Target, a GIY-YIG domain-containing protein from Pseudomonadota: MAWFVYLIECTDGSVYTGVAVDVERRYAEHAAGKGARYTRAHPPARLLARFPHPDRSSALKAEHAIKRLSASEKRALARQP
Starting binder, a nanobody: QVQLQESGGGLVQAGGSLRLSCAASGSVDDILYTGWYRQAPGKQRELVAHSLFGGIPGYADSVKGRFTISRDNAKNTVYLQMNSLKPEDTAVYYCNAFARDSSGKYSAYWGQGTQVTVSS

Co-folded model of the target and the binder:
């Protein structure tokens, strides 16, 4: 069972970074206003990307690194072909 | 400035192996994403293998089980081990990295490419 680091584009143009095992379910929680404080204030528009990791620890390390990126840098990361 | 340089390409017979290297140089201190892409004559560039920092690598279906991406962080070098090569693997191979430069900004960088030719 993989852990994922995922990126959500919000309607205001910001980009939220999170971790989950079930990204679809976690996204639905964000969309319903039950996800995170940030996404309750910044409604989600779509899932930009997800990246699989072998365990929670490695996913959290990647999440931490990605959270330092600007919204434009997160979009550039999500668009890697 | 971050610069990527591929090496390890060449001519090899079908069934053989090659190991490509991609050395990152310049003011690079954080590589978050790495990838290998290839472009054969008359075709569009396609993803071969990639991984996020600490992540599970992804591979194109045509190379799964034969190619392995890896990374040596101490050397800022990315590798592509290519086994059981086929003539259809003939292409120019490009490395790609999403990395932080000395200004603190993350960007995508591309190497110049290395030719791999697999003879039948």
């Amino acid at each position: 069972m993989a852990w994922f680091v995922y990126l959500i584009e919000c309607t205001d143009g910001s980009v939220y970074t999170g971790v989950a095992v079930d990204v679809e379910r976690r996204y639905a929680e964000h969309a319903a206003g039950k996800g995170a404080r940030y996404t309750r204030a910044h409604p989600p528009a779509r899932l930009l990307a997800r990246f699989p990791h072998p365990d929670r620890s490695s996913a959290l390390k990647a999440e931490h690194a990605i959270k330092r990126l600007s919204a434009s840098e997160k979009r550039a990361l999500a668009r890697q072909p | 400035q971050v610069q990527l340089q591929e090496s390890g390409g060449g001519l090899v017979q079908a069934g053989g192996s090659l190991r490509l290297s991609c050395a990152a140089s310049g003011s690079v201190d954080d590589i978050l994403y790495t990838g290998w892409y290839r472009q054969a004559p008359g075709k569009q560039r396609e993803l071969v293998a990639h991984s996020l920092f600490g992540g599970i690598p992804g591979y194109a279906d045509s190379v799964k089980g034969r190619f392995t991406i890896s990374r040596d962080n101490a050397k800022n070098t990315v590798y592509l081990q290519m086994n059981s090569l086929k003539p259809e693997d003939t292409a120019v191979y490009y490395c790609n990295a999403f990395a932080r430069d000395s200004s603190g900004k993350y960007s995508a960088y591309w190497g110049q490419g290395t030719q791999v030719t697999v003879s039948s």

Residues are numbered sequentially along each chain as shown. The site on the target combines the strand residues Val5 and Arg50 to His53, the helix faces around Ser58 to Ile66 and Glu73 to Ala78, and the C-terminal tail, Arg79 to Pro81. It is largely nonpolar, with charge at its edges. Structures and outcomes alike are computed, not measured, so real binding may differ from what is described here.

In the starting model, CDR1 places Asp30 in a salt bridge with the target's Arg68, Leu32 against Leu69, and Tyr33 against Leu77 and Gln80. In CDR2, Leu52 lies on Phe51, His53, Ile66 and Leu77, Phe53 covers Lys61 and Ala62, and Ile56 pairs backbone to backbone with Pro52. In CDR3, Asn96 hydrogen-bonds to Gln80, while Phe98 and Tyr106 lie along the Glu73 helix. This design is the first parent sequence.

The first mutant is G55R/F98L. Gly55, in CDR2, gives a backbone hydrogen bond to the target's His53; Phe98, in CDR3, rests on Leu69, Glu73, Ala76, Leu77 and Gln80. Predicted affinity falls sharply, and the parent sequence stays. The model no longer settles on a placement for the binder, so there are no new contacts to read. Arginine's bulk and charge in place of glycine may be part of the trouble, but the two mutations are not separated.

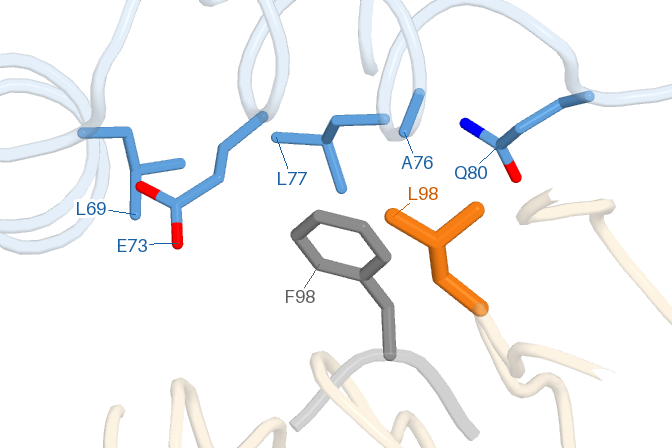
Close-up of F98L, with the old side chain in gray, the new one in orange, and the target's Leu69, Glu73, Ala76, Leu77 and Gln80 in blue. Dashes in these pictures mark polar contacts in a single prediction; a bond that most other predictions lack is treated as absent in the text.

The next mutant is G54Q, also in CDR2, where Gly54 only grazes the target's His53, Pro54 and Ser58. The mutation is predicted to be harmless, with no real change in binding, and the parent sequence is kept. Gln54 now reaches Ser58 and Lys61. These are polar, probably solvent-exposed neighbors, which may be why the added contact is worth so little.

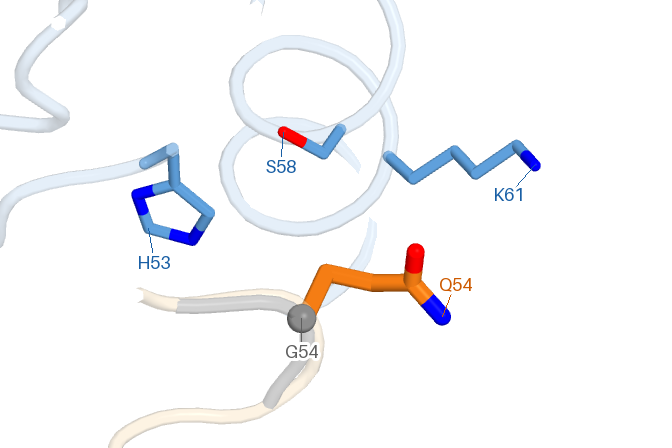
Close-up of G54Q with the target's His53, Ser58 and Lys61.

F53I/Y106W changes one aromatic residue in CDR2 and another in CDR3. Phe53 covers the target's Lys61 and Ala62; Tyr106 rests on Leu69 and Glu73, and its backbone hydrogen-bonds to Glu73. The pair is predicted to be tolerated, leaving binding about where it was, and the parent sequence stands. Trp106 keeps every contact of the tyrosine, as one large aromatic can for another, while Ile53 trades its side-chain contacts for a backbone hydrogen bond to His53.

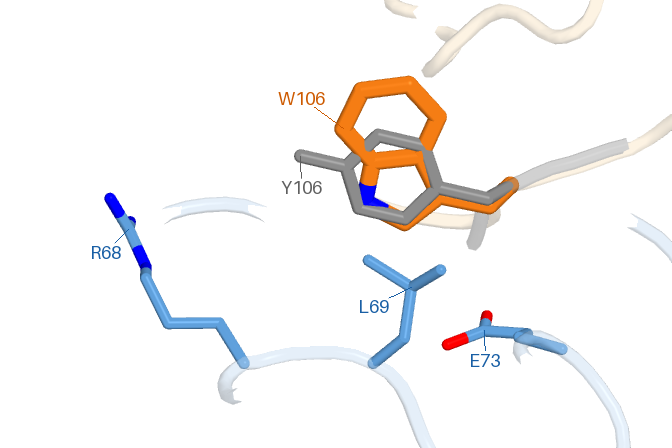
Close-up of Y106W with the target's Arg68, Leu69 and Glu73.

Y33S/F53L/F98L alters all three loops. In the parent sequence, Tyr33 lies on the target's Leu77 and Gln80, Phe53 on Lys61 and Ala62, and Phe98 on the Glu73 to Gln80 stretch and Leu69. This mutant is predicted to bind far more weakly and is not carried forward. Once more the model finds no placement it trusts. Three nonpolar or aromatic surfaces shrink together, which probably costs buried contact, though no single mutation can be blamed.

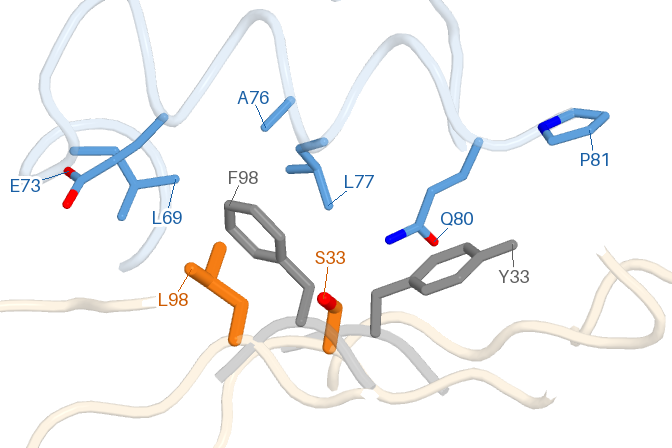
Close-up of F98L and Y33S with the target's Leu69, Glu73, Ala76, Leu77, Gln80 and Pro81.

K105L stands alone. Lys105, in CDR3, makes only slight contact with the target's Glu73. The mutation is predicted to be harmful, a plain loss, and the parent sequence remains. Leu105 touches Glu73 just as lightly as the lysine did, so the contacts themselves do not explain the result. A likely reason is charge: lysine is positive beside an acidic residue, and leucine is not.

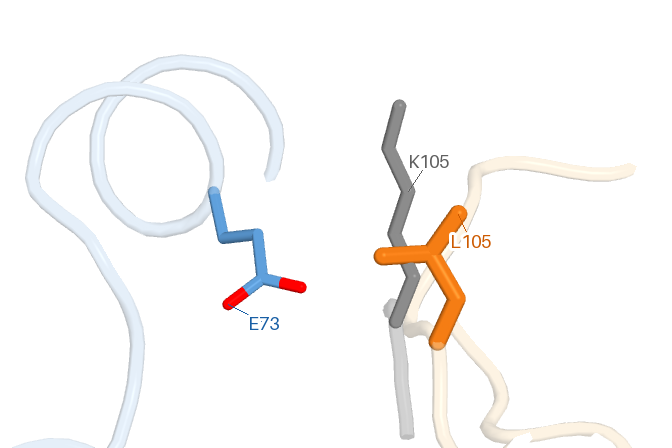
Close-up of K105L with the target's Glu73.

G58Q is another single mutation, at the end of CDR2, where Gly58 has no steady contact with the target. Predicted affinity rises plainly, and this mutant becomes the parent sequence. Gln58 now lies against the target's Pro52. Glycine has no side chain to offer, so the gain probably comes from covering a strand residue that this position had left alone.

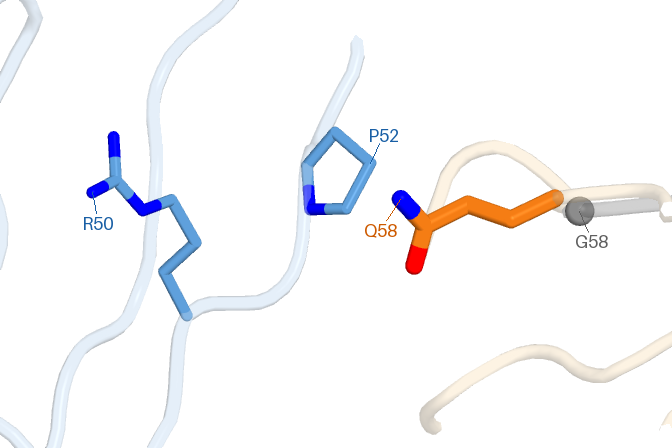
Close-up of G58Q with the target's Arg50 and Pro52.

L52Y tests the center of CDR2. Leu52 sits on the target's Phe51, Ile66 and Leu77. The mutation is predicted to be damaging, and severely so; the parent sequence is unchanged. Tyr52 still meets Phe51 and Leu77 but loses Ile66, and the binder's Tyr33 loses Phe51 and Leu77. A new backbone hydrogen bond from Gly54 to Ser58 does not make up for this. The larger, more polar ring probably fits poorly where a compact nonpolar side chain had been.

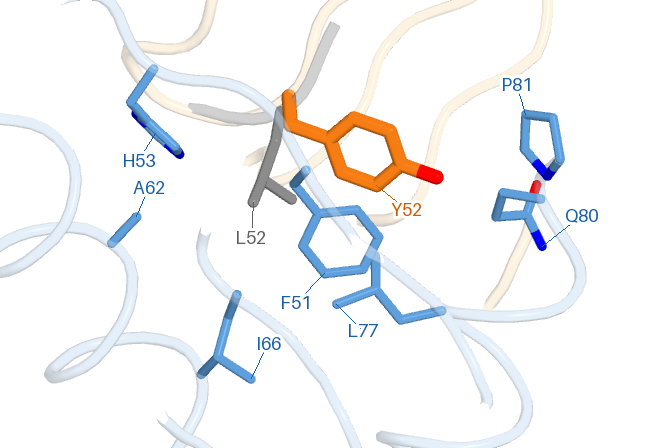
Close-up of L52Y with the target's Phe51, His53, Ala62, Ile66, Leu77, Gln80 and Pro81.

L52F/F98M changes the same leucine, over the target's Phe51, Ile66 and Leu77, along with Phe98, which now rests on Leu69, Glu73, Ala76 and Leu77. The pair is predicted to diminish binding by a wide margin, and the parent sequence holds. The model gives no dependable placement. Phe52, like Tyr52, is bulkier than leucine, which may be the problem, but F98M could contribute as much.

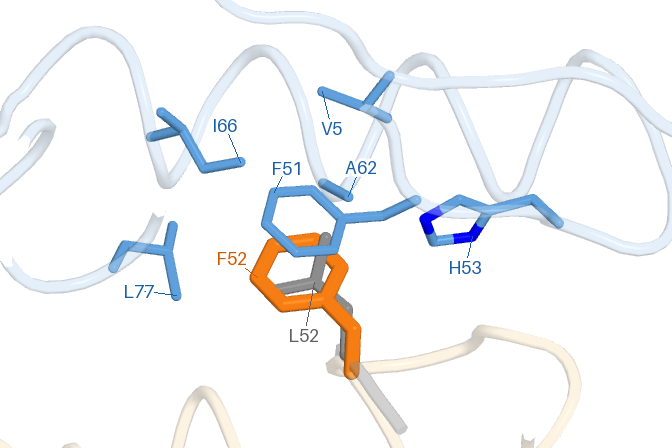
Close-up of L52F with the target's Val5, Phe51, His53, Ala62, Ile66 and Leu77.

In F53G/F98I, Phe53 starts over the target's Lys61 and Ala62, and Phe98 over Leu69, Glu73, Ala76 and Leu77. This mutant is predicted to bind more weakly, a clear loss, and is dropped. Gly53 only brushes His53 and Ala62, and Ile98 keeps Leu77 alone. Leu32 gains Ile66, yet Tyr33 loses Gln80, Leu52 loses Leu77, and the backbone bond from Tyr106 to Glu73 goes. The likely cost is lost nonpolar surface, shared between the two positions.

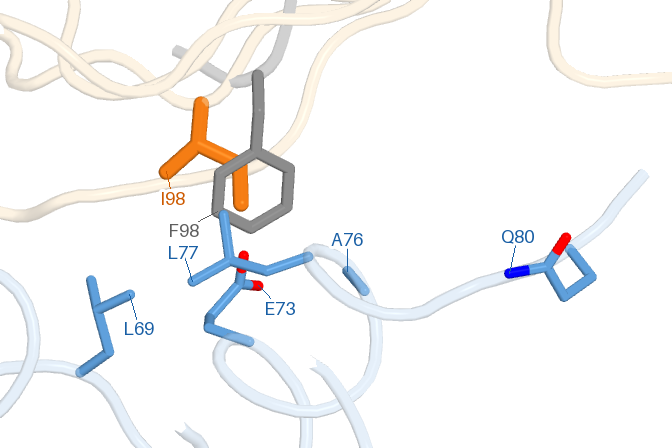
Close-up of F98I with the target's Leu69, Glu73, Ala76, Leu77 and Gln80.

I56A/K105R follows. Ile56, in CDR2, pairs its backbone with the target's Pro52 and lays its side chain on Pro52, His53 and Pro54; Lys105 lightly touches Glu73. Predicted affinity falls heavily, and the parent sequence stays. Ala56 keeps the backbone pairing but no longer reaches Pro54. Arg105 keeps both the positive charge and the light touch, and Phe98 loses Leu69. The smaller side chain at 56 is the more visible loss, though the mutations are not tested apart.

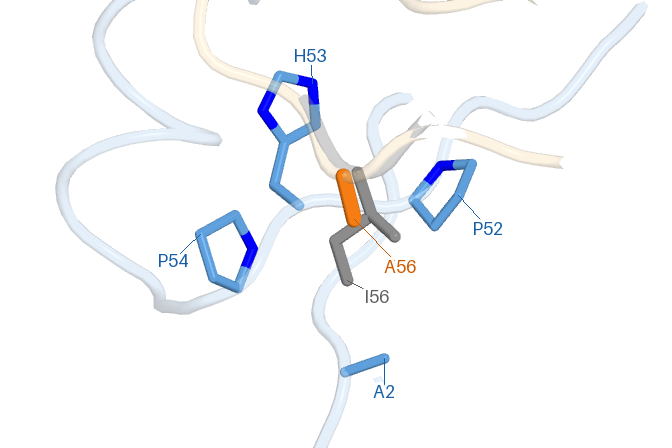
Close-up of I56A with the target's Ala2, Pro52, His53 and Pro54.

L52V/N96E/F98Y is a triple mutant. Leu52 covers the target's Phe51, Ile66 and Leu77, Asn96 hydrogen-bonds to Gln80, and Phe98 rests on Leu69, Glu73, Ala76 and Leu77. The set is predicted to be harmful, a plain loss, so the parent sequence is retained. Glu96 does form a salt bridge with Arg79, as opposite charges can, and Leu47 gains Gln80. But Val52 keeps only Phe51, Tyr98 keeps only Glu73 and Leu77, and Tyr33 and Tyr106 lose contacts too. The new charge pair probably does not repay the lost nonpolar contact.

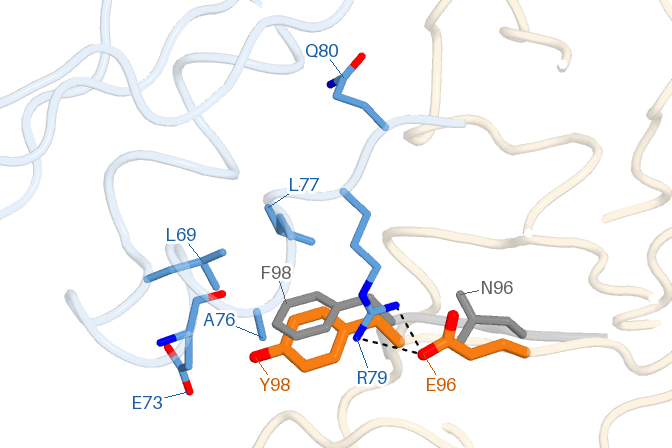
Close-up of F98Y and N96E with the target's Leu69, Glu73, Ala76, Leu77, Arg79 and Gln80.

Y33R/Y106A replaces two tyrosines. Tyr33 lies on the target's Phe51, Leu77 and Gln80; Tyr106 rests on Leu69 and Glu73, with its backbone bonded to Glu73. The pair is predicted to boost binding plainly, and it becomes the parent sequence. The side chain of Arg33 hydrogen-bonds to the backbone of Leu77 and Arg79 while still lying on Leu77. Ala106 keeps its backbone bond and its contact with Glu73, and Phe98 loses Leu69. The polar reach of arginine is a likely source of the gain, though the mutations arrive together.

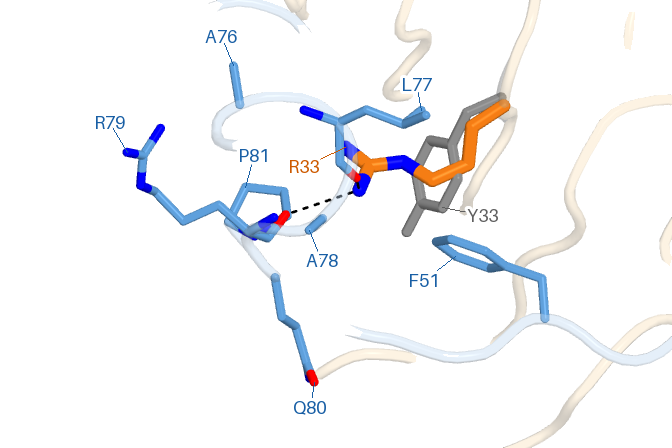
Close-up of Y33R with the target's Phe51, Ala76, Leu77, Ala78, Arg79, Gln80 and Pro81.

F53I/G104S returns to Phe53, over the target's Lys61 and Ala62, and adds a change at Gly104 in CDR3, which barely meets Glu73. The mutant is predicted to be advantageous, a plain gain, and is the new parent sequence. Ile53 keeps Ala62 and gives up Lys61; Ser104 touches Glu73 no more than glycine did. The contacts do not explain the improvement, and it cannot be assigned to either mutation.

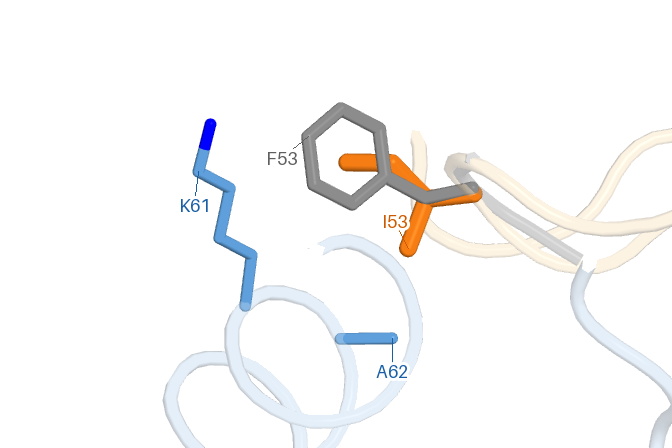
Close-up of F53I with the target's Lys61 and Ala62.

L52Y/I56Q changes two CDR2 residues facing the strand. Leu52 now covers the target's Val5, Phe51, His53, Ile66 and Leu77, and Ile56 pairs with Pro52 while lying on Pro52, His53 and Pro54. This mutant is predicted to bind much more weakly, and the parent sequence stands. Tyr52 keeps only Phe51, and Gln56 keeps its backbone pairing but loses Pro54. Asn96 gains Pro81, while Arg33 loses its contact with the side of Leu77 and Phe98 loses Glu73. Two nonpolar side chains give way to more polar ones on a nonpolar surface, a likely cause of the loss.

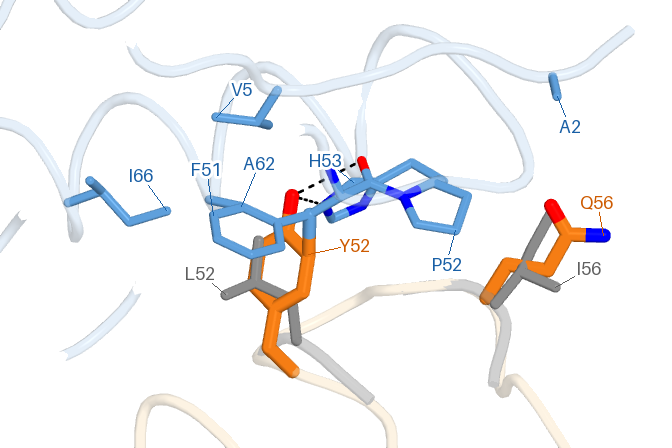
Close-up of L52Y and I56Q with the target's Ala2, Val5, Phe51, Pro52, His53, Ala62 and Ile66.

R33G/F98Y removes Arg33, which hydrogen-bonds to the backbone of the target's Leu77 and Arg79 and lies on Phe51 and Leu77, and alters Phe98, which rests on Glu73, Ala76 and Leu77. Predicted affinity drops steeply, and the parent sequence is kept. Gly33 has no steady contact. Tyr98 gains a side-chain hydrogen bond to the backbone of Glu73 and touches Gln80, but Leu52 loses Val5, and Trp110 trades places with Leu47 on Pro81. Losing the arginine's hydrogen bonds is a probable cause, with the share of F98Y unknown.

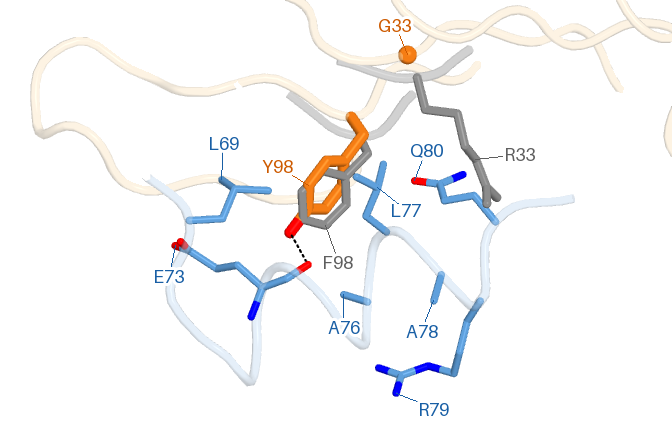
Close-up of F98Y and R33G with the target's Leu69, Glu73, Ala76, Leu77, Ala78, Arg79 and Gln80.

D30E/F98V/S104L is another triple mutant. Asp30 now only grazes the target's Ala65, Phe98 rests on Glu73, Ala76 and Leu77, and Ser104 hardly meets Glu73. The set is predicted to be helpful, a plain gain, and becomes the parent sequence. Val98 keeps Ala76 and Leu77, Glu30 still only grazes Ala65, and Leu104 has no steady contact. Elsewhere Tyr37 gains Gln80, the side chain of Arg45 bonds to the backbone of Pro81, and Arg100 moves away from the like-charged Arg68, while Leu52 loses Ile66 and Leu77. Less charge repulsion may help, but no one mutation earns the credit.

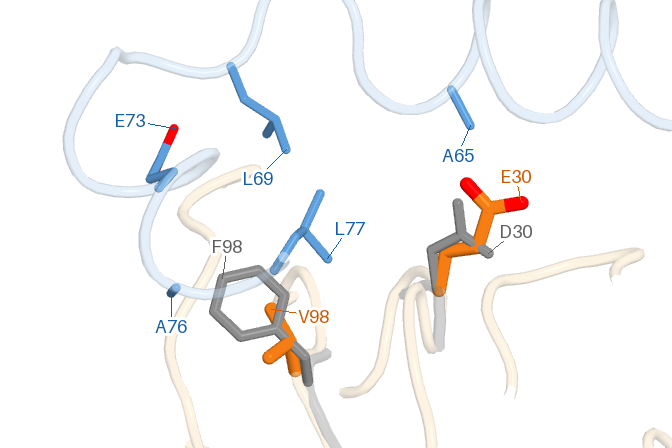
Close-up of F98V and D30E with the target's Ala65, Leu69, Glu73, Ala76 and Leu77.

G54M revisits Gly54, which makes slight contact with the target's His53, Pro54 and Ser58. The mutation is predicted to be neutral, and the parent sequence does not change. Met54 lies on Lys61, but Tyr37 loses Gln80 and Arg45 loses its bond to Pro81. The new contact and the lost ones may roughly cancel.

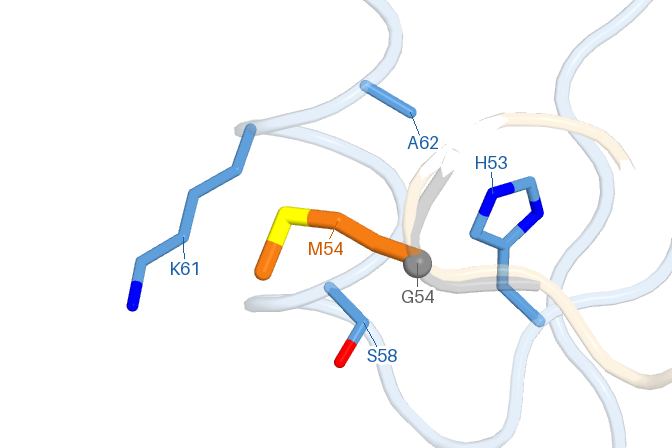
Close-up of G54M with the target's His53, Ser58, Lys61 and Ala62.

The best design overall is therefore the D30E/F98V/S104L mutant, which also carries G58Q, Y33R, Y106A and F53I. It is predicted to bind far more tightly than the starting nanobody, with a confidently modelled interface.

Final binder: QVQLQESGGGLVQAGGSLRLSCAASGSVDEILRTGWYRQAPGKQRELVAHSLIGGIPQYADSVKGRFTISRDNAKNTVYLQMNSLKPEDTAVYYCNAVARDSSLKASAYWGQGTQVTVSS

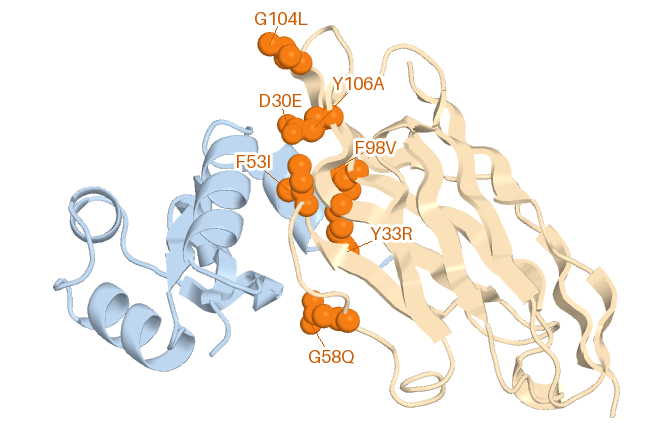
The whole final complex, with the target in pale blue, the binder in pale orange, and the side chains that differ from the start as orange spheres.

For this target, the predictions favor a nonpolar CDR2 on the strand. Position 52 does best as leucine: tyrosine alone is strongly unfavorable, and phenylalanine and valine appear only in losing combinations. Position 56 favors isoleucine, since alanine and glutamine both come with large predicted losses, though never alone. Glutamine at 58, tested by itself, is a clear gain over Pro52. Isoleucine at 53 is neutral in one pairing and part of a gain in another, while position 54 accepts glutamine or methionine without benefit.

Against the second helix and the tail, the predictions favor a side chain at 33 that can hydrogen-bond to the exposed backbone of Leu77 and Arg79, as arginine does. Position 98 calls for a nonpolar side chain on Ala76 and Leu77; valine sits in the best design, but leucine, isoleucine, methionine and tyrosine were seen only in losing combinations, so their own effects stay uncertain. Alanine is enough at 106, where the backbone bond to Glu73 persists. Lysine at 105 is worth keeping near that acidic residue. What to avoid is bulk or added polarity at 52, trimming 56, and giving up nonpolar contact for a lone new charge pair at the edge.